# Side-chain chemistry at the interface of a minibinder and an ArsR-family regulator

## The site

A surface that mixes positive charge with small nonpolar patches poses an awkward problem for a binder, which must displace water from the patches without stranding the charged groups beside them. The site examined here, on an ArsR-family transcriptional regulator from Carboxydothermus, was of this kind, with several lysines distributed among helical, strand and loop segments. The starting design was a 65-residue minibinder that approached it mainly with β-strands.

Target sequence: MEKLVNILKALADAHRLRLFLELTKREMGVCEAISLLGLSQPAVSHHLKVLKQAGLIKNEKQGKIIFYYATPEAVQLLEKELGGFLGKIRKLLETPVKPSPLREQPDLCEFLGFKKEVCEEGEEL

Starting binder sequence: GYYVFWADDQDSADDLIARVRDEDPNATITTTPTDDGGVLVQITSDVDLMYLDDEDDVDLLYVED

Binder Tyr2, Trp6, Thr34, Leu40 and Gln42, on the first three strands, faced the target helix bearing Gln41, Pro42, His46 and Lys49. The binder's fourth strand ran alongside target Ile66 and Tyr68, and binder Asp53, Asp59 and Asp65 paired with target lysines.

All structures were computed, and every statement about binding rests on a prediction rather than a measurement. Each variant was made from, and compared with, the best design at that point, termed the parent. Substitutions always refer to the binder.

## The end of the fourth strand and the face of the sheet

One would expect the p.Val63Asp variant to bind the target far more weakly than its parent, the starting design. Binder Val63, on the fourth strand, had rested against target Lys64. Although a carboxylate might have paired with that lysine, no reliable complex emerged. Aspartate suits a β-strand much less well than valine, which may have outweighed any attraction.

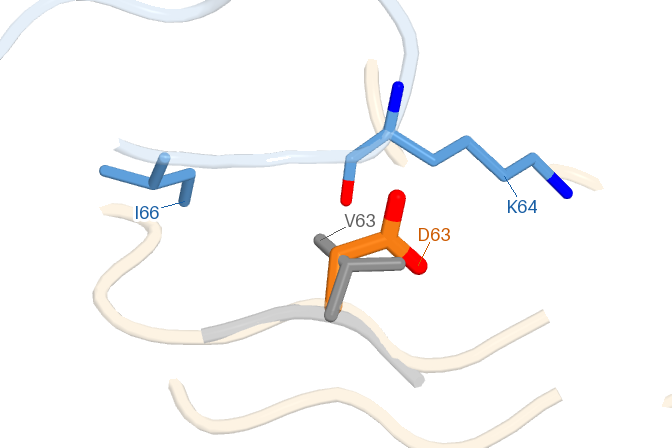
The p.Val63Asp variant is overlaid on the parent's pose near target Lys64 and Ile66, with the old side chain gray, the new one orange and target residues blue. Only one of the repeated predictions is pictured each time, with dashes for its possible hydrogen bonds; the text follows the consensus of the predictions, so the two can differ.

As a variant of the same parent, p.Thr34Tyr was predicted to be a stronger binder, and it was carried forward. Both side chains at this second-strand position touched target His46. The tyrosine ring presumably offered the imidazole a broader, flatter surface than threonine could.

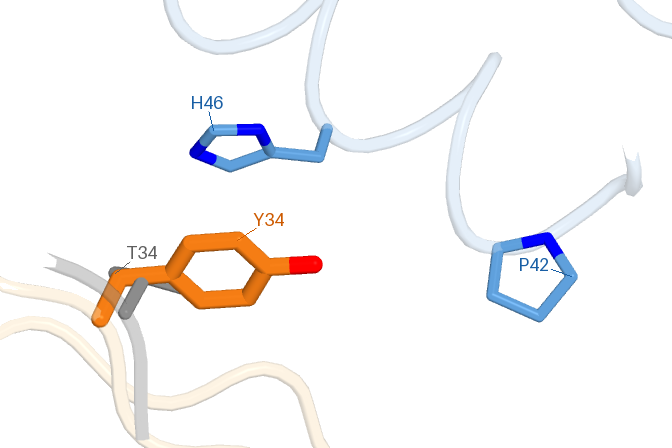
The p.Thr34Tyr substitution is shown with target Pro42 and His46.

Modeling suggested that, upon combining p.Tyr34Ser, p.Gln42Val and p.Asp65Glu, the binder lost much of its affinity. In the parent, binder Tyr34 lay on target His46, binder Gln42 met target Pro42, and binder Asp65 only grazed target Lys64. The variant could not be placed with confidence. Removal of the ring was a plausible cause, though inseparable from the other changes.

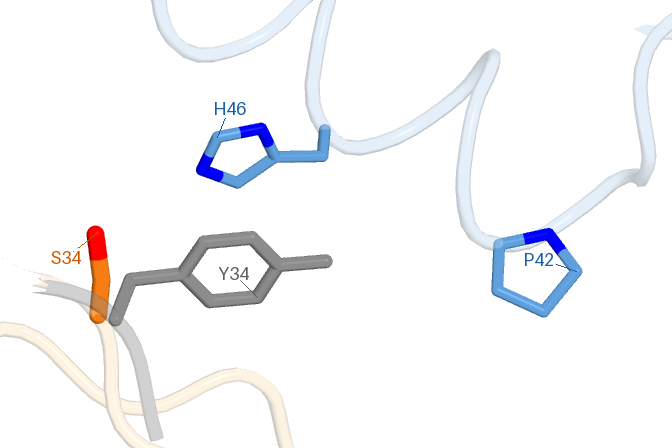
The p.Tyr34Ser substitution is shown with target Pro42 and His46.

With p.Trp6Tyr, p.Asp9Asn and p.Leu40Met together, affinity probably rose above the parent's, and this variant became the new parent. Binder Tyr6 retained the tryptophan's contacts with target His46 and Lys49, while loop position 9 stayed clear of the target. On the third strand, leucine had reached only target Pro42, whereas the longer, more flexible methionine also reached Ser45 and His46.

Elsewhere, the backbone of binder Met50 gained a hydrogen bond to target Lys61. Binder Asp53 and Leu60 ceased to nestle against that lysine, although the Asp53 salt bridge survived, and binder Gln42 left target Pro42. Fuller coverage of the helix may have helped, but no single substitution could be credited.

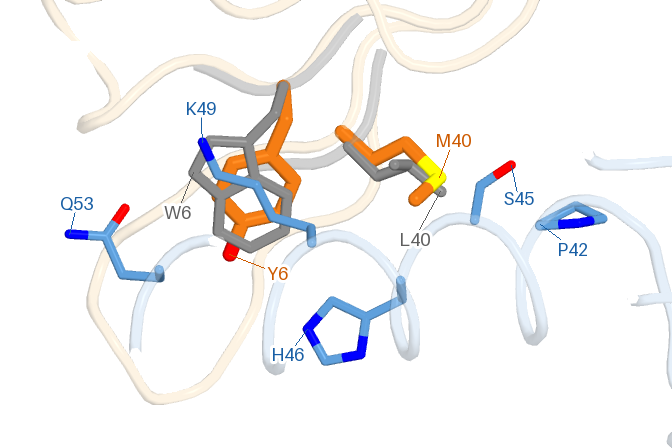
The p.Trp6Tyr and p.Leu40Met substitutions are shown with target Pro42, Ser45, His46, Lys49 and Gln53.

## The fourth strand and its neighbors

One would expect the p.Tyr62Asp variant to bind much more weakly than the parent. Binder Tyr62 had covered target Val30 and Gln41 from the fourth strand, and with aspartate there the model found no dependable arrangement. A short, charged side chain would cover the valine poorly and be costly to strip of water.

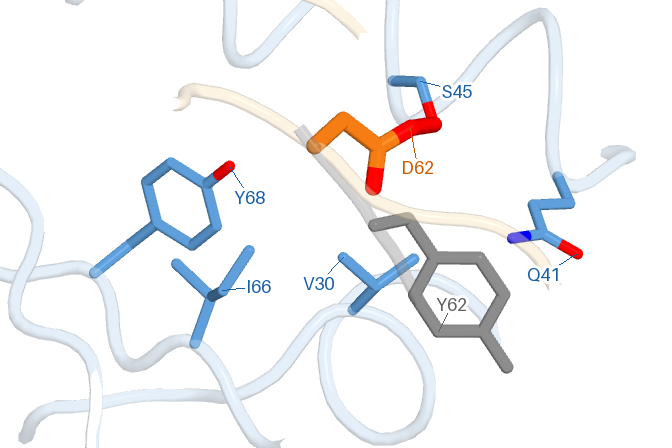
The p.Tyr62Asp substitution is shown with target Val30, Gln41, Ser45, Ile66 and Tyr68.

The p.Leu61Ile variant was predicted to be a far weaker binder than the parent. Binder Leu61 had fitted against target Ser45 and Lys49 while its backbone hydrogen-bonded to target Tyr68, but the isomer gave no credible complex. Isoleucine is similarly hydrophobic and branches one carbon nearer the backbone, so this position appeared to select for shape.

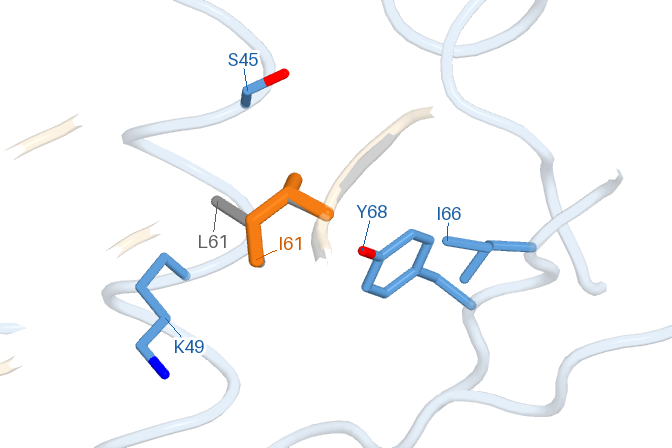
The p.Leu61Ile substitution is shown with target Ser45, Lys49, Ile66 and Tyr68.

Modeling suggested that, upon introduction of p.Tyr2Lys, p.Tyr34Arg and p.Asp53Ser, affinity fell sharply. Binder Tyr2 had lain against target Gln41 and hydrogen-bonded to it, Tyr34 had covered target His46, and Asp53 had paired with target Lys61. The variant's position on the target was unresolved. Each change made the binder less negative, a likely liability near so many lysines, but their shares were unknown.

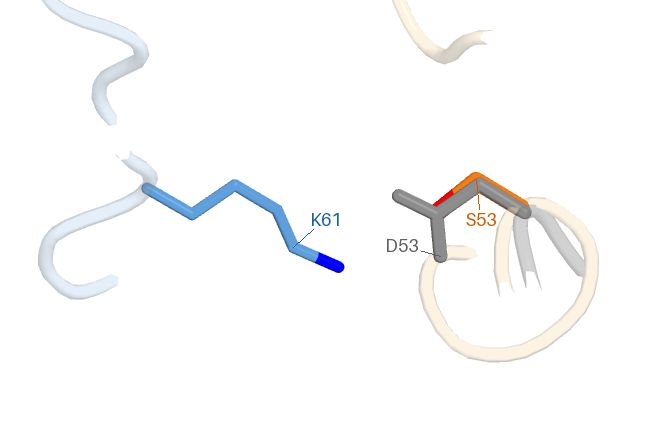
The p.Asp53Ser substitution is shown near target Lys61, with the variant overlaid on the parent's pose.

The affinity of the variant bearing p.Leu60Arg, p.Tyr62Phe and p.Val63Lys probably sank far below the parent's. Binder Leu60 had leaned on target Ile66, Tyr62 on target Val30 and Gln41, and Val63 only lightly on target Lys64 and Ile66. No trustworthy complex remained. Positive charges in place of nonpolar groups offered a reasonable explanation, leaving open whether phenylalanine alone would be tolerated.

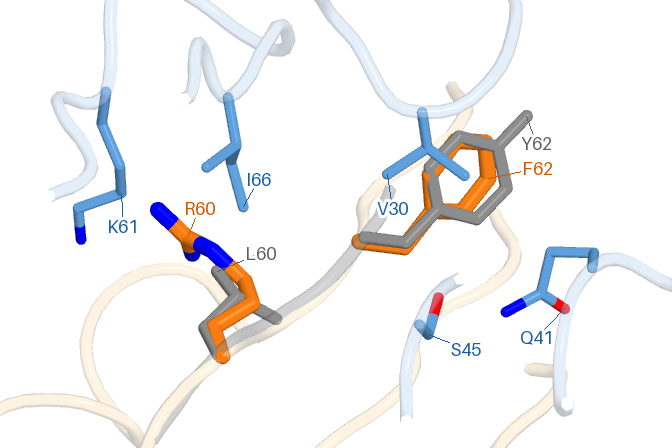
The p.Tyr62Phe and p.Leu60Arg substitutions are overlaid on the parent's pose with target Val30, Gln41, Ser45, Lys61 and Ile66.

## Around target His46 and Lys49

One would expect p.Tyr34Gln to weaken binding greatly relative to the parent. The variant still docked, but the glutamine merely brushed target His46 and Lys49. Binder Tyr6 also lost His46, and binder Met40 lost target Pro42 and Ser45. A new salt bridge from binder Asp36 to target Lys49 evidently did not compensate. The Tyr34 ring thus seemed to help seat its neighbors on the helix.

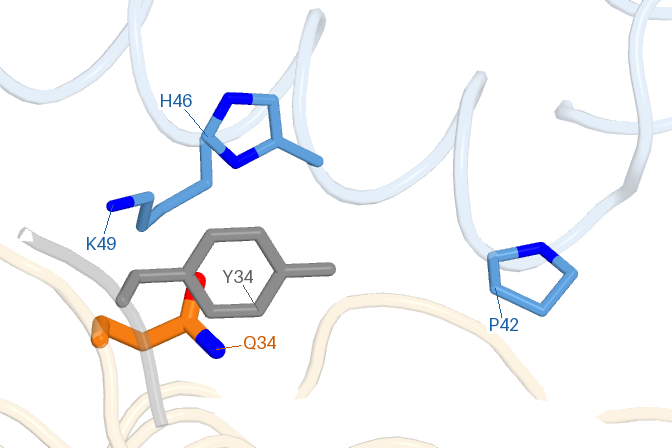
The p.Tyr34Gln substitution is shown with target Pro42, His46 and Lys49.

As a variant of the parent, the combination of p.Tyr34Glu, p.Leu60Gln and p.Leu61Gln was a much weaker binder in the predictions. Polar groups replaced the ring on target His46, the leucine on target Ile66 and the leucine on target Ser45 and Lys49, and no binding mode was well supported. Nonpolar contact was probably lost in several places at once.

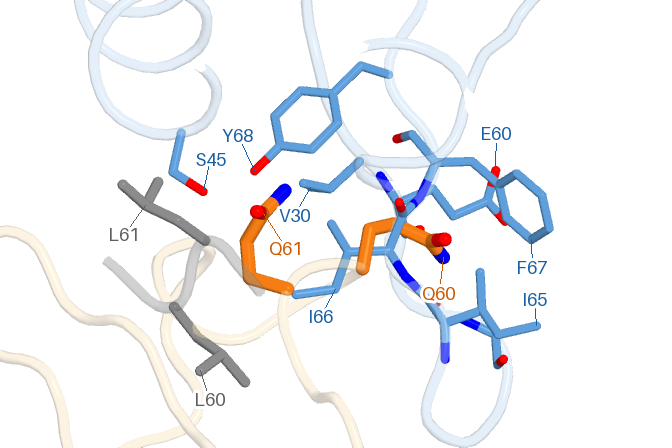
The p.Leu61Gln and p.Leu60Gln substitutions are overlaid on the parent's pose among target residues including Val30, Ser45, Ile66 and Tyr68.

Modeling suggested that, with p.Val4Thr, p.Tyr6Asp and p.Tyr34Leu, the binder suffered a large loss of affinity. Binder Val4, on the first strand, had only skimmed target Gln41 and Ser45, whereas Tyr6 and Tyr34 both lay against target His46, with Tyr6 also meeting Lys49. The variant had no convincing placement. Stripping the aromatic rings from around the histidine was a likely reason, although the effects were not separated.

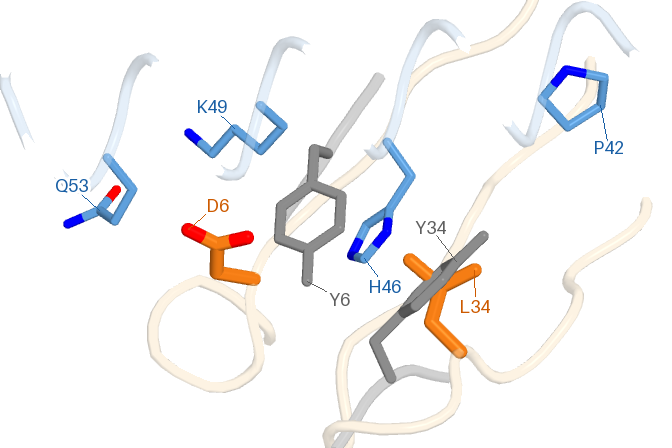
The p.Tyr6Asp and p.Tyr34Leu substitutions are overlaid on the parent's pose with target Pro42, His46, Lys49 and Gln53.

The p.Asp59Tyr variant's affinity probably dropped far below the parent's. From the fourth strand, binder Asp59 had formed salt bridges with target Lys49 and Lys52, and with tyrosine the complex could not be modeled reliably. A bulky, neutral ring cannot balance those charges, which suggested that this position called for an anion.

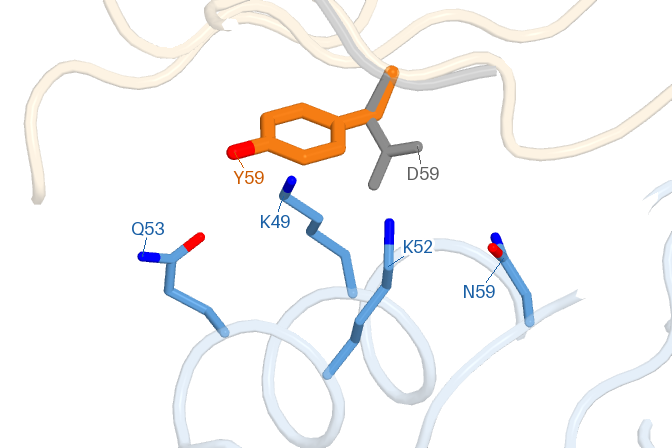
The p.Asp59Tyr variant is overlaid on the parent's pose with target Lys49, Lys52, Gln53 and Asn59.

One would expect the p.Tyr34Asn variant to bind far less tightly than the parent. With a short amide replacing the ring on target His46, the docking became uncertain. Like glutamine, asparagine presumably supplied too little nonpolar surface. The original threonine had supported a complex, however, so a ring was an advantage here without being a strict requirement.

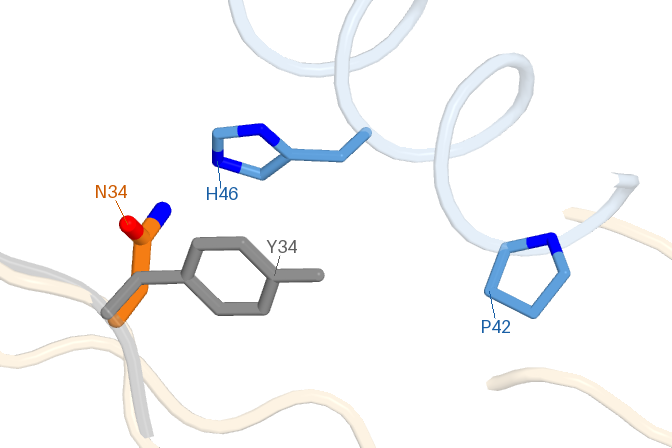
The p.Tyr34Asn variant is overlaid on the parent's pose with target Pro42 and His46.

## The Asp53 loop and the first and third strands

As a variant of the parent, p.Asp53Tyr was predicted to be a weaker binder. The loop aspartate had formed a salt bridge with target Lys61, whereas tyrosine made no lasting contact with the target. The hydrogen bond from the binder's Met50 backbone to Lys61 also disappeared, suggesting that the carboxylate had held the lysine in position for it.

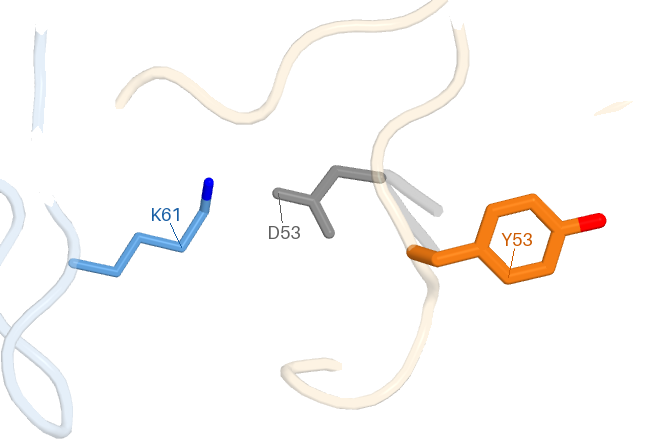
The p.Asp53Tyr substitution is shown with target Lys61.

Modeling suggested that, upon p.Asp53Ala, the binder lost affinity. Alanine did touch target Lys61, but the salt bridge and the Met50 hydrogen bond were again absent. Since small and large replacements behaved alike, the missing charge explained the loss better than crowding did.

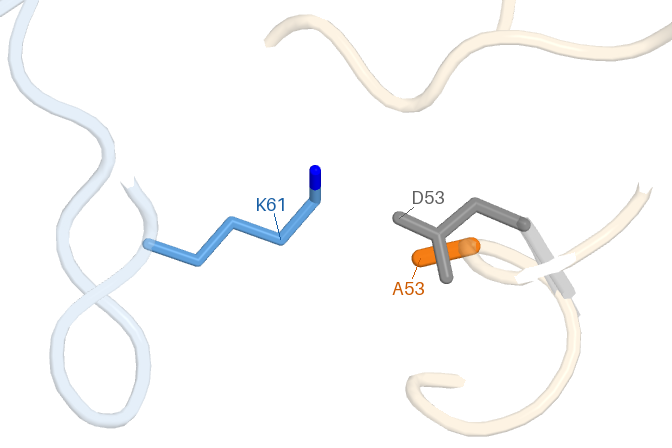
The p.Asp53Ala substitution is shown with target Lys61.

With p.Val4Ala, p.Met40Tyr and p.Leu61Arg, affinity probably fell far beneath the parent's. Binder Val4 had been marginal, but Met40 had spanned target Pro42, Ser45 and His46, and Leu61 had adjoined target Ser45 and Lys49. No secure placement was found. Arginine beside that lysine, or a rigid ring in the methionine's space, could each have been responsible.

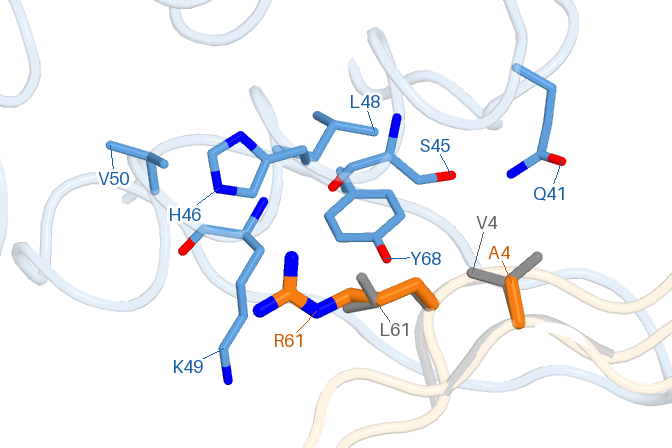
The p.Leu61Arg and p.Val4Ala substitutions are overlaid on the parent's pose among target residues including Gln41, Ser45, Lys49 and Tyr68.

One would expect the p.Asp53Asn variant to bind much more weakly than the parent. Asparagine keeps the shape of aspartate without the charge that paired with target Lys61, and it yielded no dependable complex. This again pointed to the charge, although the contacts did not explain why asparagine fared worse than alanine or tyrosine.

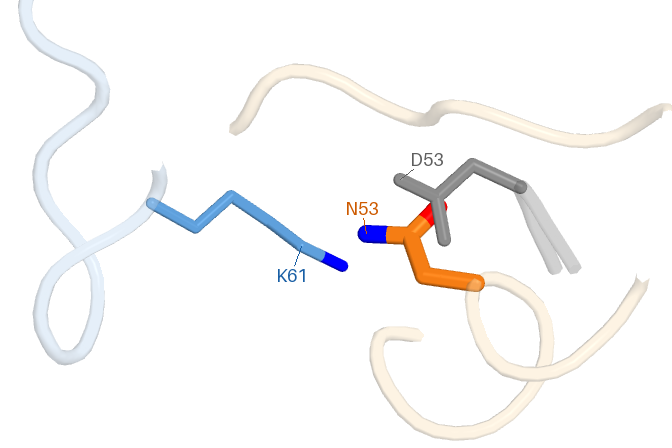
The p.Asp53Asn variant is overlaid on the parent's pose beside target Lys61.

The p.Met40Ser variant was predicted to be a far weaker binder than the parent. Methionine had stretched across target Pro42, Ser45 and His46, and with serine the binding mode was left in doubt. Because leucine had also supported a complex, the position seemed to need a sizable aliphatic side chain.

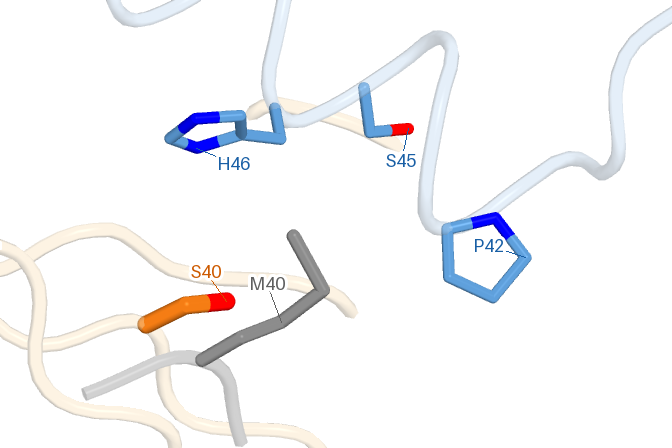
The p.Met40Ser substitution is shown with target Pro42, Ser45 and His46.

Modeling suggested that, upon combining p.Val4Thr, p.Asp15Asn and p.Glu23Lys, the binder gained affinity, and all three were retained. Where binder Val4 had only skimmed the target, threonine hydrogen-bonded to target Gln41 while keeping a β-branched shape suited to a strand. Positions 15 and 23, in the binder's helix, made no persistent target contact before or after. The hydrogen bond was the most visible explanation, but its effect was not isolated. The earlier loss in a variant containing p.Val4Thr probably arose from the accompanying substitutions.

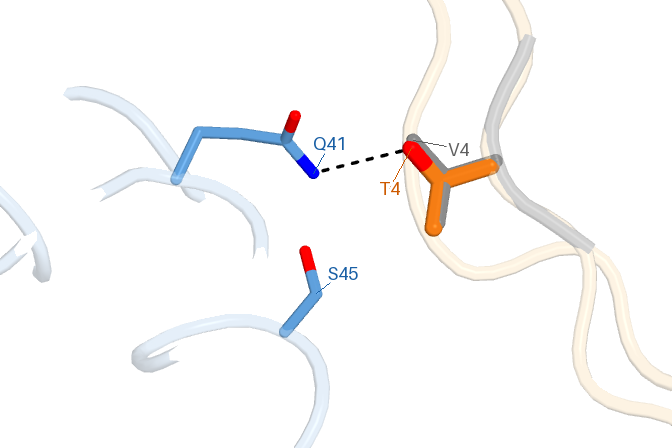
The p.Val4Thr substitution is shown with target Gln41 and Ser45.

## The interface as a whole

This last variant was the best overall, with a confidently modeled interface and a predicted affinity far above that of the starting design. It carried p.Val4Thr, p.Trp6Tyr, p.Asp9Asn, p.Asp15Asn, p.Glu23Lys, p.Thr34Tyr and p.Leu40Met.

Final binder sequence: GYYTFYADNQDSADNLIARVRDKDPNATITTTPYDDGGVMVQITSDVDLMYLDDEDDVDLLYVED

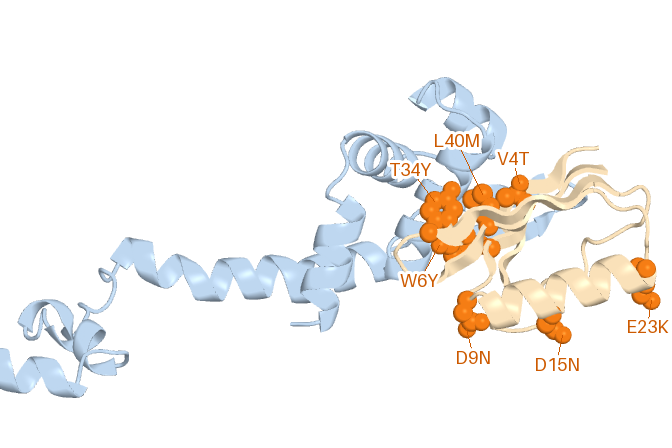
The final complex is shown with the target pale blue, the binder pale orange and the side chains that differ from the start as orange spheres.

Over the target helix, the predictions favored aromatic rings at binder positions 6 and 34 against His46, with methionine at 40 spanning Pro42, Ser45 and His46. Binder Tyr2 and Thr4 supplied hydrogen bonds to target Gln41. Along the fourth strand, the preferred residues were Leu60 on target Ile66, Tyr62 over target Val30 and Gln41, and Leu61, whose backbone bonded to target Tyr68 and whose side chain even isoleucine could not replace. Support for positions 2, 4, 6 and 60 came only from contacts and combined substitutions.

Opposite the target's lysines, the predictions favored carboxylates: binder Asp59 for Lys49 and Lys52, and binder Asp53 for Lys61, which also bonded to the binder's Met50 backbone. Binder Asp48 paired with target Lys64 in the final model but was never varied. The predictions disfavored neutralizing Asp53 or Asp59, placing amides at 34 or serine at 40, and putting aspartate at 62 or 63. Every variant that added positive charge at the interface also fared badly, though always alongside other changes. The favored binder therefore offered closely fitted aromatic and aliphatic side chains, with acidic groups placed specifically where they met the target's lysines.